Nanobody mutations against a CdiI immunity protein domain

The target was a CdiI immunity protein domain-containing protein from an unclassified Amycolatopsis.

Target sequence: MPMSRHFEDFLTAYCAAEEDLTDTAKILRQHPDSELAQRVRAEIDTVISDRLLTLDDARRLMSRTFRTPAEAAEWLAARRVEWFGP

Starting nanobody, numbered sequentially: QVQLVESGGGLVQAGGSLRLSCAASESISSIDPIGWFRQAPGPEREFVATIFISSGSTYYRNSVKGRFTISRDNAKNTVYLQMNNMKPEDTAVYYCAAVPVGPSSSSGGFFYWGQGTQVTVSS

Predicted structure:
């Protein structure tokens, strides 16, 4: 199953602009009940486990380059911990 | 529901300038972030510029850095995109987009888009 359009829009809006994603993390932690946070939380584990974030999507949506899909998934897993906790 | 209205698009010669406006139906202090995206002929919508309202931080796609400036006027609930030294590859429909923040009971959706404004840069 591919990533949803909403998750792609999240990556473009929140993860392309910043290098370290400090503002993104603050927003998600400050507004855990927002539709943004709820929808990202609901999908992110599948995106990570099923390696749905491809190298092409990372470049296209976020202007980020990874060597392998596993590296992209590991990067996203680290962000998940920062955003929503372990 | 946040409603966004873009304006300021049009036809411009290469090297010229345009200023786009995005008027929001709610206070932009309740939106974080708000930004500009564009879609050229083709399938993909791409990031152009974003402003994070709470921090004041601004971010730009590399190909527009130094040429485009995002700014805001909180009193007018408006975000601007000043586009200078425009190039034919800047031709696209430009959309502003906003994410409302705050208690979940006040949130209407995940990501709100305006209707878009056409920008055409002739060579």
């Amino acid at each position: 199953m591919p990533m949803s359009r909403h998750f792609e829009d999240f990556l473009t809006a929140y993860c392309a602009a910043e290098e370290d994603l400090t503002d993104t993390a603050k927003i998600l932690r400050q507004h855990p009940d927002s539709e943004l946070a709820q929808r990202v939380r609901a999908e992110i584990d599948t995106v990570i486990s099923d390696r749905l974030l491809t190298l092409d999507d990372a470049r296209r949506l976020m202007s980020r380059t990874f060597r392998t899909p596993a590296e992209a998934a590991e990067w996203l897993a680290a962000r998940r911990v920062e955003w929503f906790g372990p | 529901q946040v409603q966004l209205v873009e304006s300021g698009g049009g036809l411009v010669q290469a090297g010229g300038s345009l200023r786009l406006s995005c008027a929001a139906s709610e206070s932009i202090s309740s939106i974080d972030p708000i930004g500009w995206f564009r879609q050229a002929p083709g399938p993909e919508r791409e990031f152009v510029a974003t402003i994070f309202i709470s921090s004041g931080s601004t971010y730009y796609r590399n190909s527009v850095k130094g040429r485009f400036t995002i700014s805001r006027d909180n009193a007018k609930n408006t975000v601007y995109l000043q586009m200078n030294n425009m190039k034919p590859e800047d031709t696209a429909v430009y959309y502003c987009a906003a994410v409302p923040v705050g208690p979940s009971s006040s949130s209407g959706g995940f990501f709100y888009w305006g209707q878009g404004t056409q920008v055409t840069v002739s060579s």

All structures and binding effects here were computed predictions, and none was measured.

1. We begin with Pro33Arg and Gly102Arg in the nanobody. Pro33, in CDR1, had rested on target Tyr14, while Gly102, in CDR3, had grazed target His31 and Ser34. The predicted effect on affinity was strongly detrimental, so the starting design remained the baseline. No reliable pose emerged. Two long, charged side chains may have been hard to accommodate, but either could have been responsible.

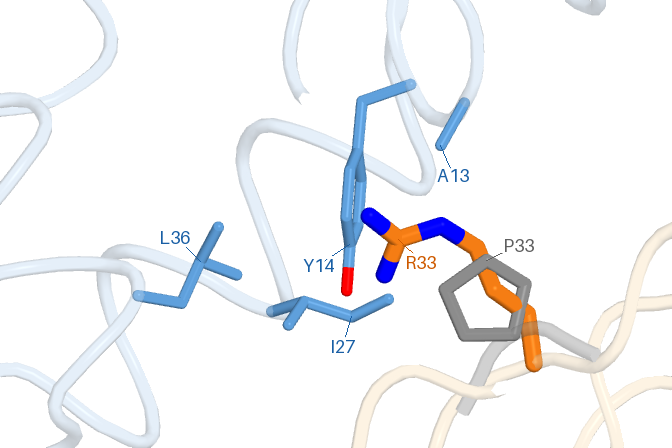
Pro33Arg overlaid on the baseline pose near target Tyr14 and Ile27, with the old side chain gray, the new one orange and target residues blue. Throughout, dashed lines are the polar contacts of just the one model drawn; some don't hold up in repeat predictions, and the text doesn't count them.

2. Next came Ser55Val in CDR2, where the serine had hydrogen-bonded to target Asp23. Once it was introduced, the nanobody was predicted to bind about as tightly as before, and the baseline stood. Valine lay against target Asp23 and Lys26, and small contacts appeared elsewhere. That packing may have offset the lost hydrogen bond.

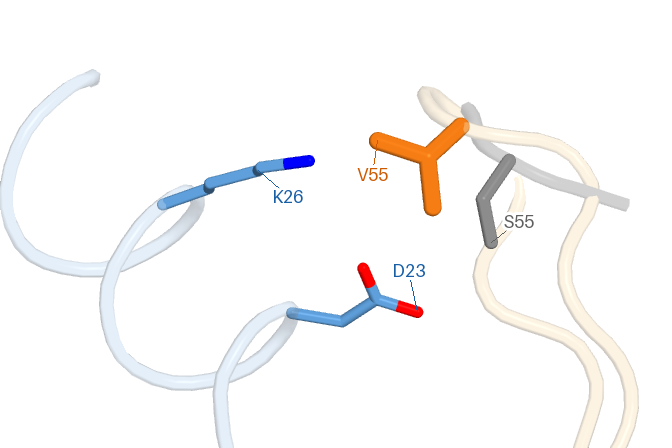
Ser55Val with target Asp23 and Lys26.

3. Phe52Thr removed a CDR2 ring that had lain against target Tyr14, Asp23 and Ile27. When it was modeled, the complex was destabilized, and the mutation was dropped. The variant could not be placed with confidence. Threonine was probably too small and polar to cover that largely hydrophobic patch.

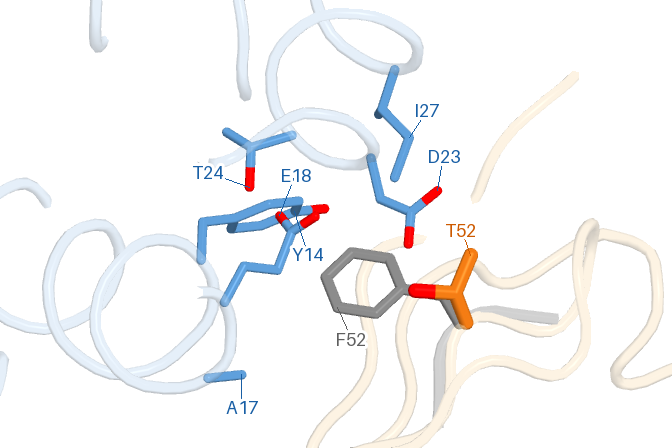
Phe52Thr overlaid on the baseline pose near target Tyr14, Asp23 and Ile27.

4. Phe52Ala changed the same ring, together with Ser104Val at a CDR3 serine that had brushed target Asp33. The expected effect on affinity was detrimental, and neither was kept. Again the pose was uncertain. Losing the ring was the likelier cause, given the threonine result, although Ser104Val was never tested alone.

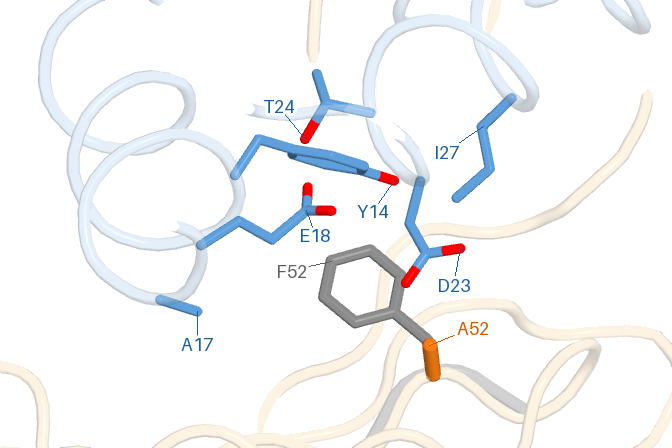
Phe52Ala overlaid on the baseline pose near target Tyr14, Asp23 and Ile27.

5. Thr50Val, Phe52Leu and Ser55Arg all fell in CDR2. Thr50 had only skimmed target Ala13, Phe52 had covered the target's Tyr14 patch, and Ser55 had bonded to target Asp23. With these in place, the nanobody became a much weaker binder in the prediction, and the baseline held. No dependable pose was found. Leucine may have been a poor substitute for a flat ring, but the three effects could not be separated.

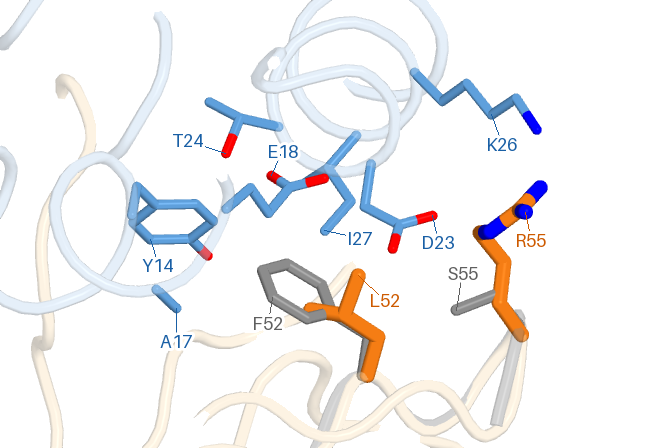
Phe52Leu and Ser55Arg overlaid on the baseline pose near target Tyr14, Asp23 and Lys26.

6. In CDR3, Ser107Asn was paired with Phe111Leu. Ser107 had been at the fringe of target Glu35, and Phe111 had packed against target Asp9 and Ala13. The modeled complex was destabilized, so both were set aside. Without a trustworthy pose, the contacts offered no explanation.

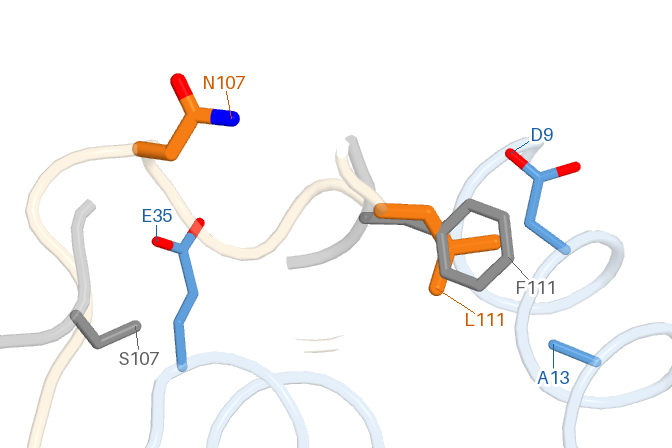
Ser107Asn and Phe111Leu overlaid on the baseline pose near target Asp9, Ala13 and Glu35.

7. Phe52Arg returned to the ring beside target Tyr14, Asp23 and Ile27. Its predicted effect on affinity was detrimental, and phenylalanine stayed. The placement was unresolved. Arginine might in principle have paired with target Asp23, but every replacement so far suggested that this site preferred a broad, nonpolar face.

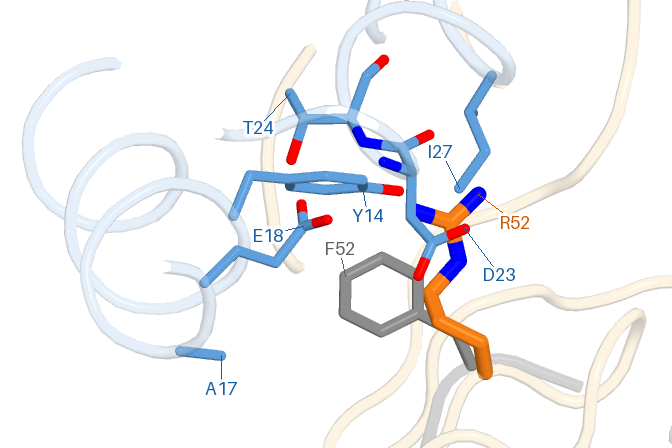
Phe52Arg overlaid on the baseline pose near target Tyr14, Asp23 and Ile27.

8. Ser55Thr and Gly102Ala altered the serine bonded to target Asp23 and the glycine bordering target His31 and Ser34. The nanobody was predicted to be neither a tighter nor a weaker binder, leaving the baseline unchanged. Threonine kept the hydrogen bond and added packing against Asp23, while alanine made no lasting contact. Preserving the hydroxyl probably made the first swap a conservative one.

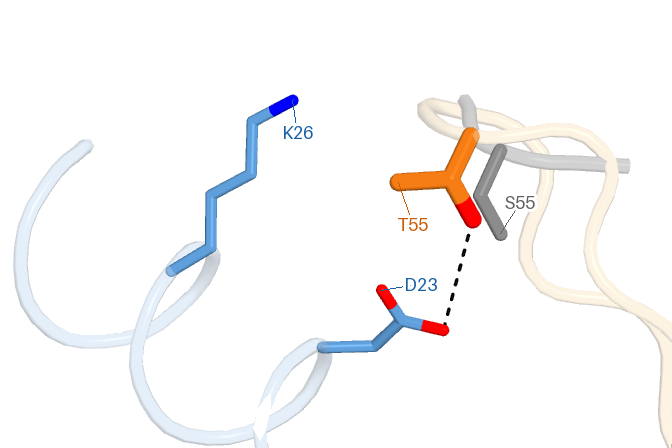
Ser55Thr with target Asp23 and Lys26.

9. Ser57Asn lengthened a CDR2 residue that had scarcely reached target Asp23. When it was modeled, the complex was stabilized, and this variant became the baseline. Asn57 formed a hydrogen bond to Asp23. Its amide apparently spanned a gap that serine could not, joining the nanobody's Ser55 and Tyr59 around the same acidic residue.

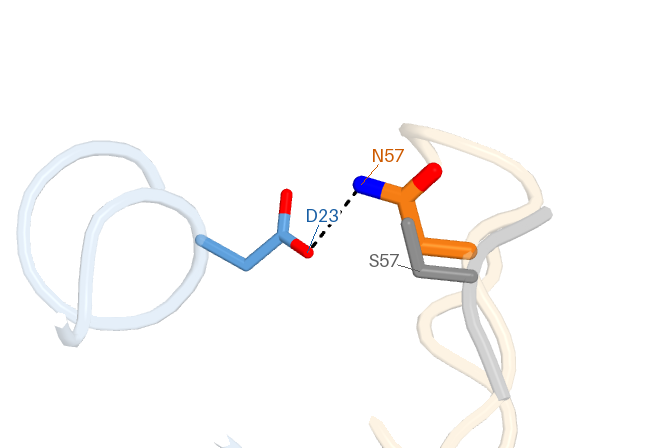
Ser57Asn with target Asp23.

10. Gly109Lys added a side chain where CDR3 had lightly touched target Glu35. The computed effect on affinity was severely detrimental, and the mutation was discarded. No convincing pose remained. Despite the nearby negative charge, the loop may have needed glycine's small size or backbone flexibility here.

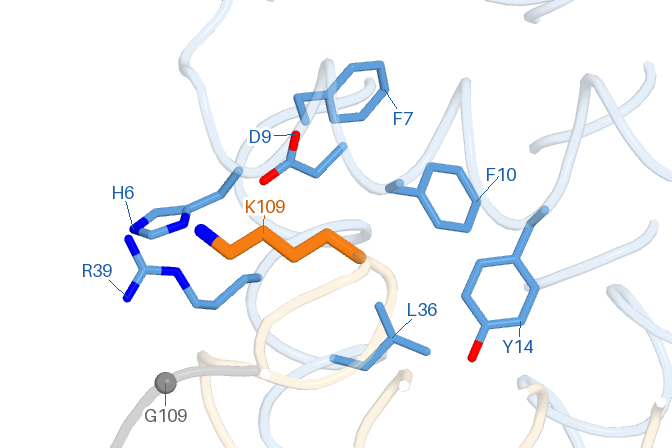
Gly109Lys overlaid on the baseline pose near target His6, Phe10, Leu36 and Arg39.

11. Ser55Leu and Tyr59Phe removed two CDR2 hydroxyls, both hydrogen-bonded to target Asp23. Tyr59 had also leaned on target Ala17 and Glu18. Once both were introduced, predicted binding became far weaker, and the baseline stood. The pose was unreliable. Since valine had been tolerated at 55, the likely causes were the lost tyrosine hydroxyl, leucine's extra bulk, or the loss of both bonds at once.

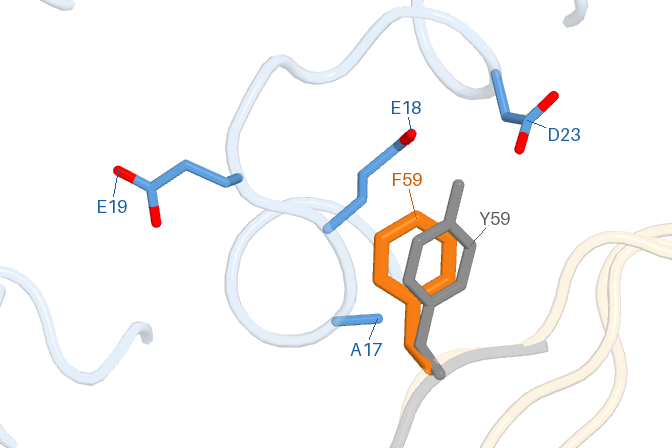
Tyr59Phe overlaid on the baseline pose near target Ala17, Glu18 and Asp23.

12. Gly108Lys came with Phe110Gly in CDR3. Gly108 had grazed target Glu35, whereas Phe110 had nestled among target His6, Glu35, Leu36 and Arg39. The modeled complex was essentially unaffected, and neither mutation was adopted. Lys108 stayed peripheral, the Gly110 backbone hydrogen-bonded to Glu35, and the nanobody's Phe111 picked up target His6. The loop seemed able to compensate for the missing ring.

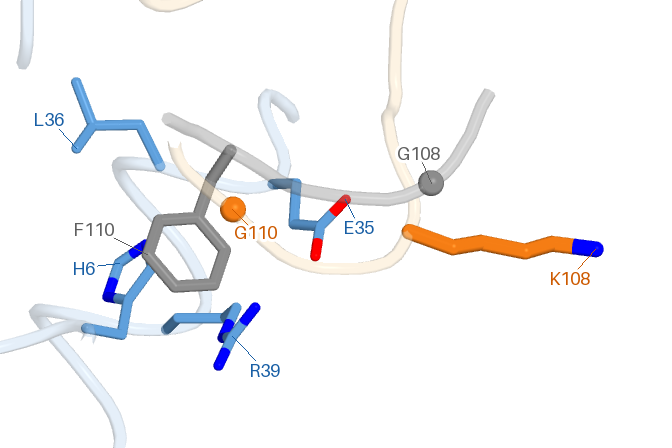
Phe110Gly and Gly108Lys with target His6, Glu35, Leu36 and Arg39.

13. Asp32Tyr was combined with Phe111Asn. Asp32, in CDR1, had made a backbone hydrogen bond to target Tyr14 and touched target Ile27, and Phe111 had covered target Asp9 and Ala13. The predicted effect on affinity was strongly detrimental, so both were rejected. No credible pose resulted. Crowding at 32 or lost hydrophobic packing at 111 could each have explained it.

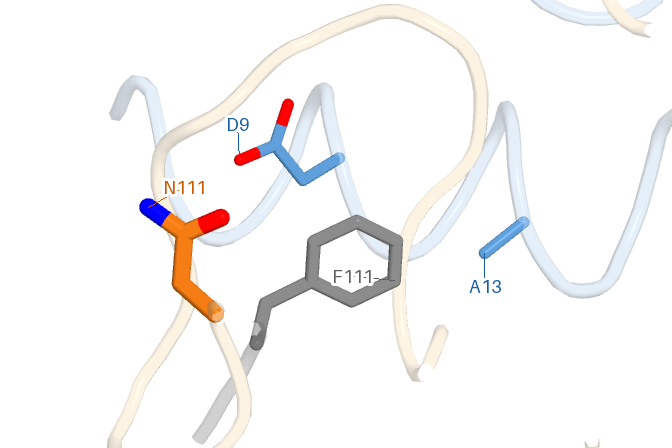
Phe111Asn overlaid on the baseline pose near target Asp9 and Ala13.

14. Phe110Leu trimmed the ring lying among target His6, Glu35, Leu36 and Arg39. The nanobody was expected to bind neither more nor less tightly, and the baseline was retained. Leucine held on to His6 alone. As with glycine, the many contacts of this ring appeared to be dispensable in this pose.

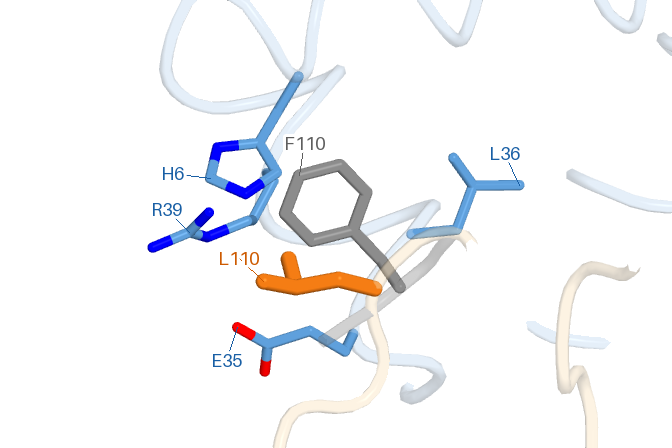
Phe110Leu with target His6, Glu35, Leu36 and Arg39.

15. Val99Pro and Phe110Asn changed both ends of CDR3. Val99 had packed against target Tyr14 and Leu36, and Phe110 had the contacts just described. When the pair was modeled, the complex was stabilized, giving a new baseline. Proline kept valine's contacts. Asn110 and the nanobody's Gly108 backbone both hydrogen-bonded to target Arg39, and its Phe111 reached target Leu36. A stiffer loop, the new bonds, or both may have helped.

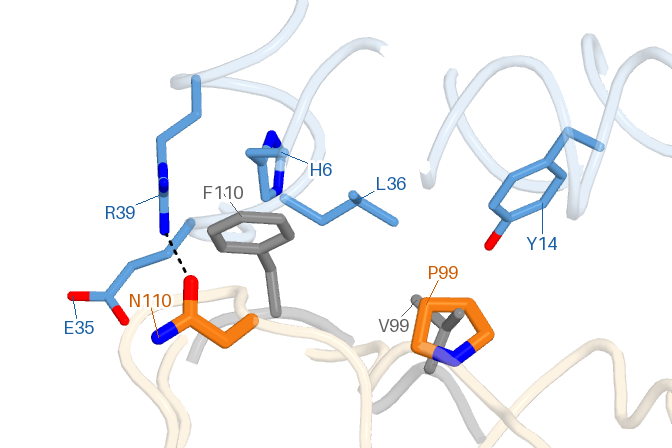
Phe110Asn and Val99Pro with target His6, Tyr14, Leu36 and Arg39.

16. Gly109Tyr and Asn110Phe followed. The Gly109 backbone had by now bonded to target His6 and Glu35, and Asn110 to target Arg39. The computed effect on affinity was detrimental, and the baseline stayed. Tyr109 hardly met those partners, Phe110 packed against His6 and Arg39, and the nanobody's Gly108 lost its bond to Arg39. As with lysine, bulk at 109 may have disturbed the loop, though it was not the only change.

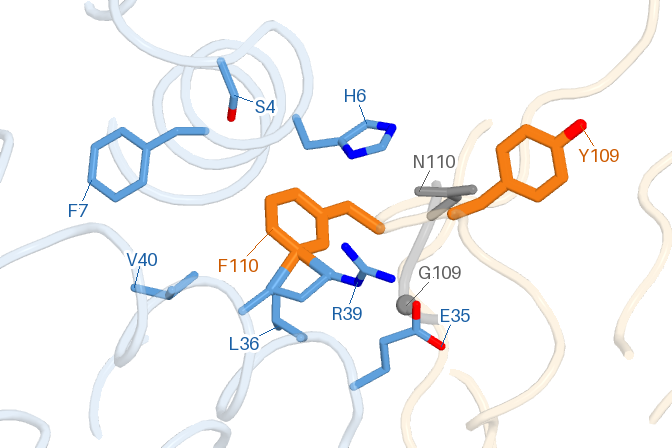
Asn110Phe and Gly109Tyr with target His6, Glu35 and Arg39.

17. Pro33Leu, Ser55Thr and Phe111Leu spanned all three CDRs. Pro33 had touched target Tyr14, Ser55 had bonded to target Asp23, and Phe111 now lay against target Asp9, Phe10, Ala13, Tyr14 and Leu36. With the three introduced, the nanobody became a far weaker binder in the model, and none was carried forward. The pose was too uncertain to reveal why.

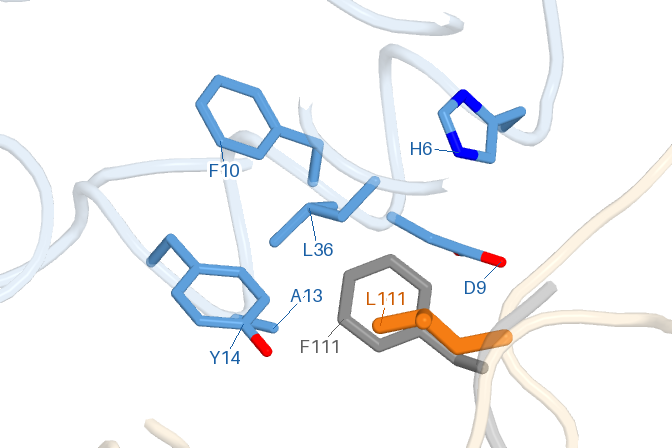
Phe111Leu with target Asp9, Phe10, Ala13, Tyr14 and Leu36.

18. Asn110Phe and Phe111Leu replaced the asparagine bonded to target Arg39 and the ring lying between target Asp9, Tyr14 and Leu36. The modeled complex was greatly stabilized, and this became the baseline. The pose shifted. Phe110 met target Arg5 and His6, while Leu111 made a backbone hydrogen bond to target Asp9 and packed along Asp9, Thr12 and Ala13. The nanobody's Phe47 gained a backbone bond to target Ser63, its Trp113 reached target Thr12, and its Arg45 no longer sat near the like-charged target Arg5. Both mutations had appeared in losing variants, so the gain probably depended on their combination in this background.

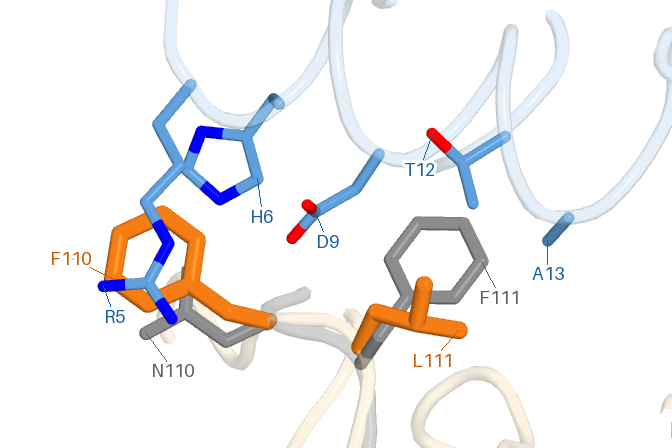
Phe111Leu and Asn110Phe, with the old binder overlaid on the new pose, near target Arg5, His6, Asp9, Thr12 and Ala13.

19. Pro33Leu was joined by Pro100Asp and Gly108Asn. Pro33 had rested on target Tyr14, Pro100 had made no consistent contact, and the Gly108 backbone had bonded to target His6. The predicted effect on affinity was beneficial, and all three were kept. Leu33 covered target Ala13 as well as Tyr14, Asp100 stayed clear of the target, and Asn108 only brushed target Arg5 and Asp9. The nanobody's Asp32 traded its backbone bond to Tyr14 for a side-chain one, while its Phe52 lost touch with Tyr14. Leucine may have suited the shifted pose, but its contribution was not isolated.

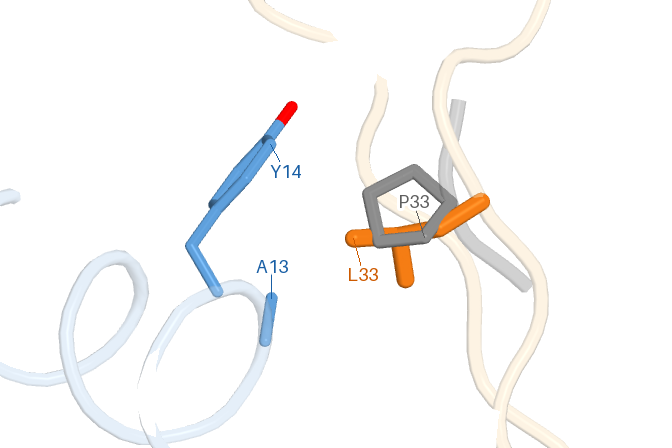
Pro33Leu with target Ala13 and Tyr14.

That last variant was the best overall, with a confidently modeled interface and much stronger predicted binding than the start. It carried Pro33Leu, Ser57Asn, Val99Pro, Pro100Asp, Gly108Asn and Phe111Leu.

Final sequence: QVQLVESGGGLVQAGGSLRLSCAASESISSIDLIGWFRQAPGPEREFVATIFISSGNTYYRNSVKGRFTISRDNAKNTVYLQMNNMKPEDTAVYYCAAPDVGPSSSSNGFLYWGQGTQVTVSS

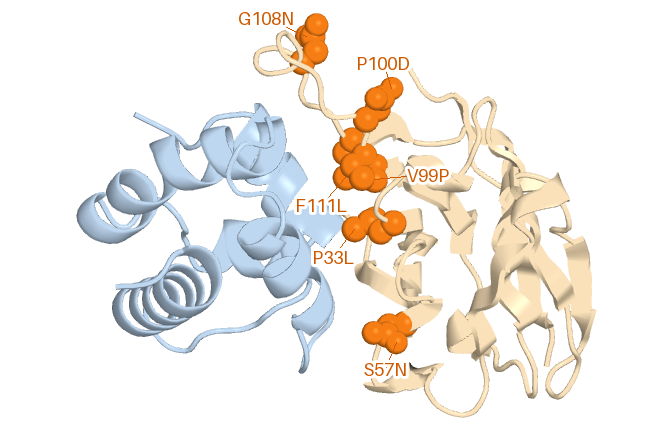
The final complex, with the target pale blue, the nanobody pale orange and the side chains that differ from the start as orange spheres.

So what did this target want? The predictions favored hydrogen-bond donors around its Asp23, supplied by the nanobody's Ser55, Asn57 and Tyr59. Asn57 was the only gain traced to a single mutation, while position 55 also tolerated valine or threonine. Beside them, the predictions favored an aromatic Phe52 against target Ile27.

They also favored nonpolar cover for the target helix running from His6 to Tyr14. In the final model, the nanobody's Leu33 and Pro99 lay on target Tyr14, with its Asp32 adding a hydrogen bond. Its Phe110 and Leu111 packed along that helix and both bonded to target Asp9 through the backbone, with framework Phe37 and Trp113 resting on target Thr12.

The changes to avoid in the nanobody, by these predictions, were replacing Phe52, putting bulk at Gly109, and stripping the hydroxyls from 55 and 59 together. No variant that added arginine improved. Positions 33, 110 and 111 were best judged in combination, because the same side chains appeared in both weaker and tighter predicted binders.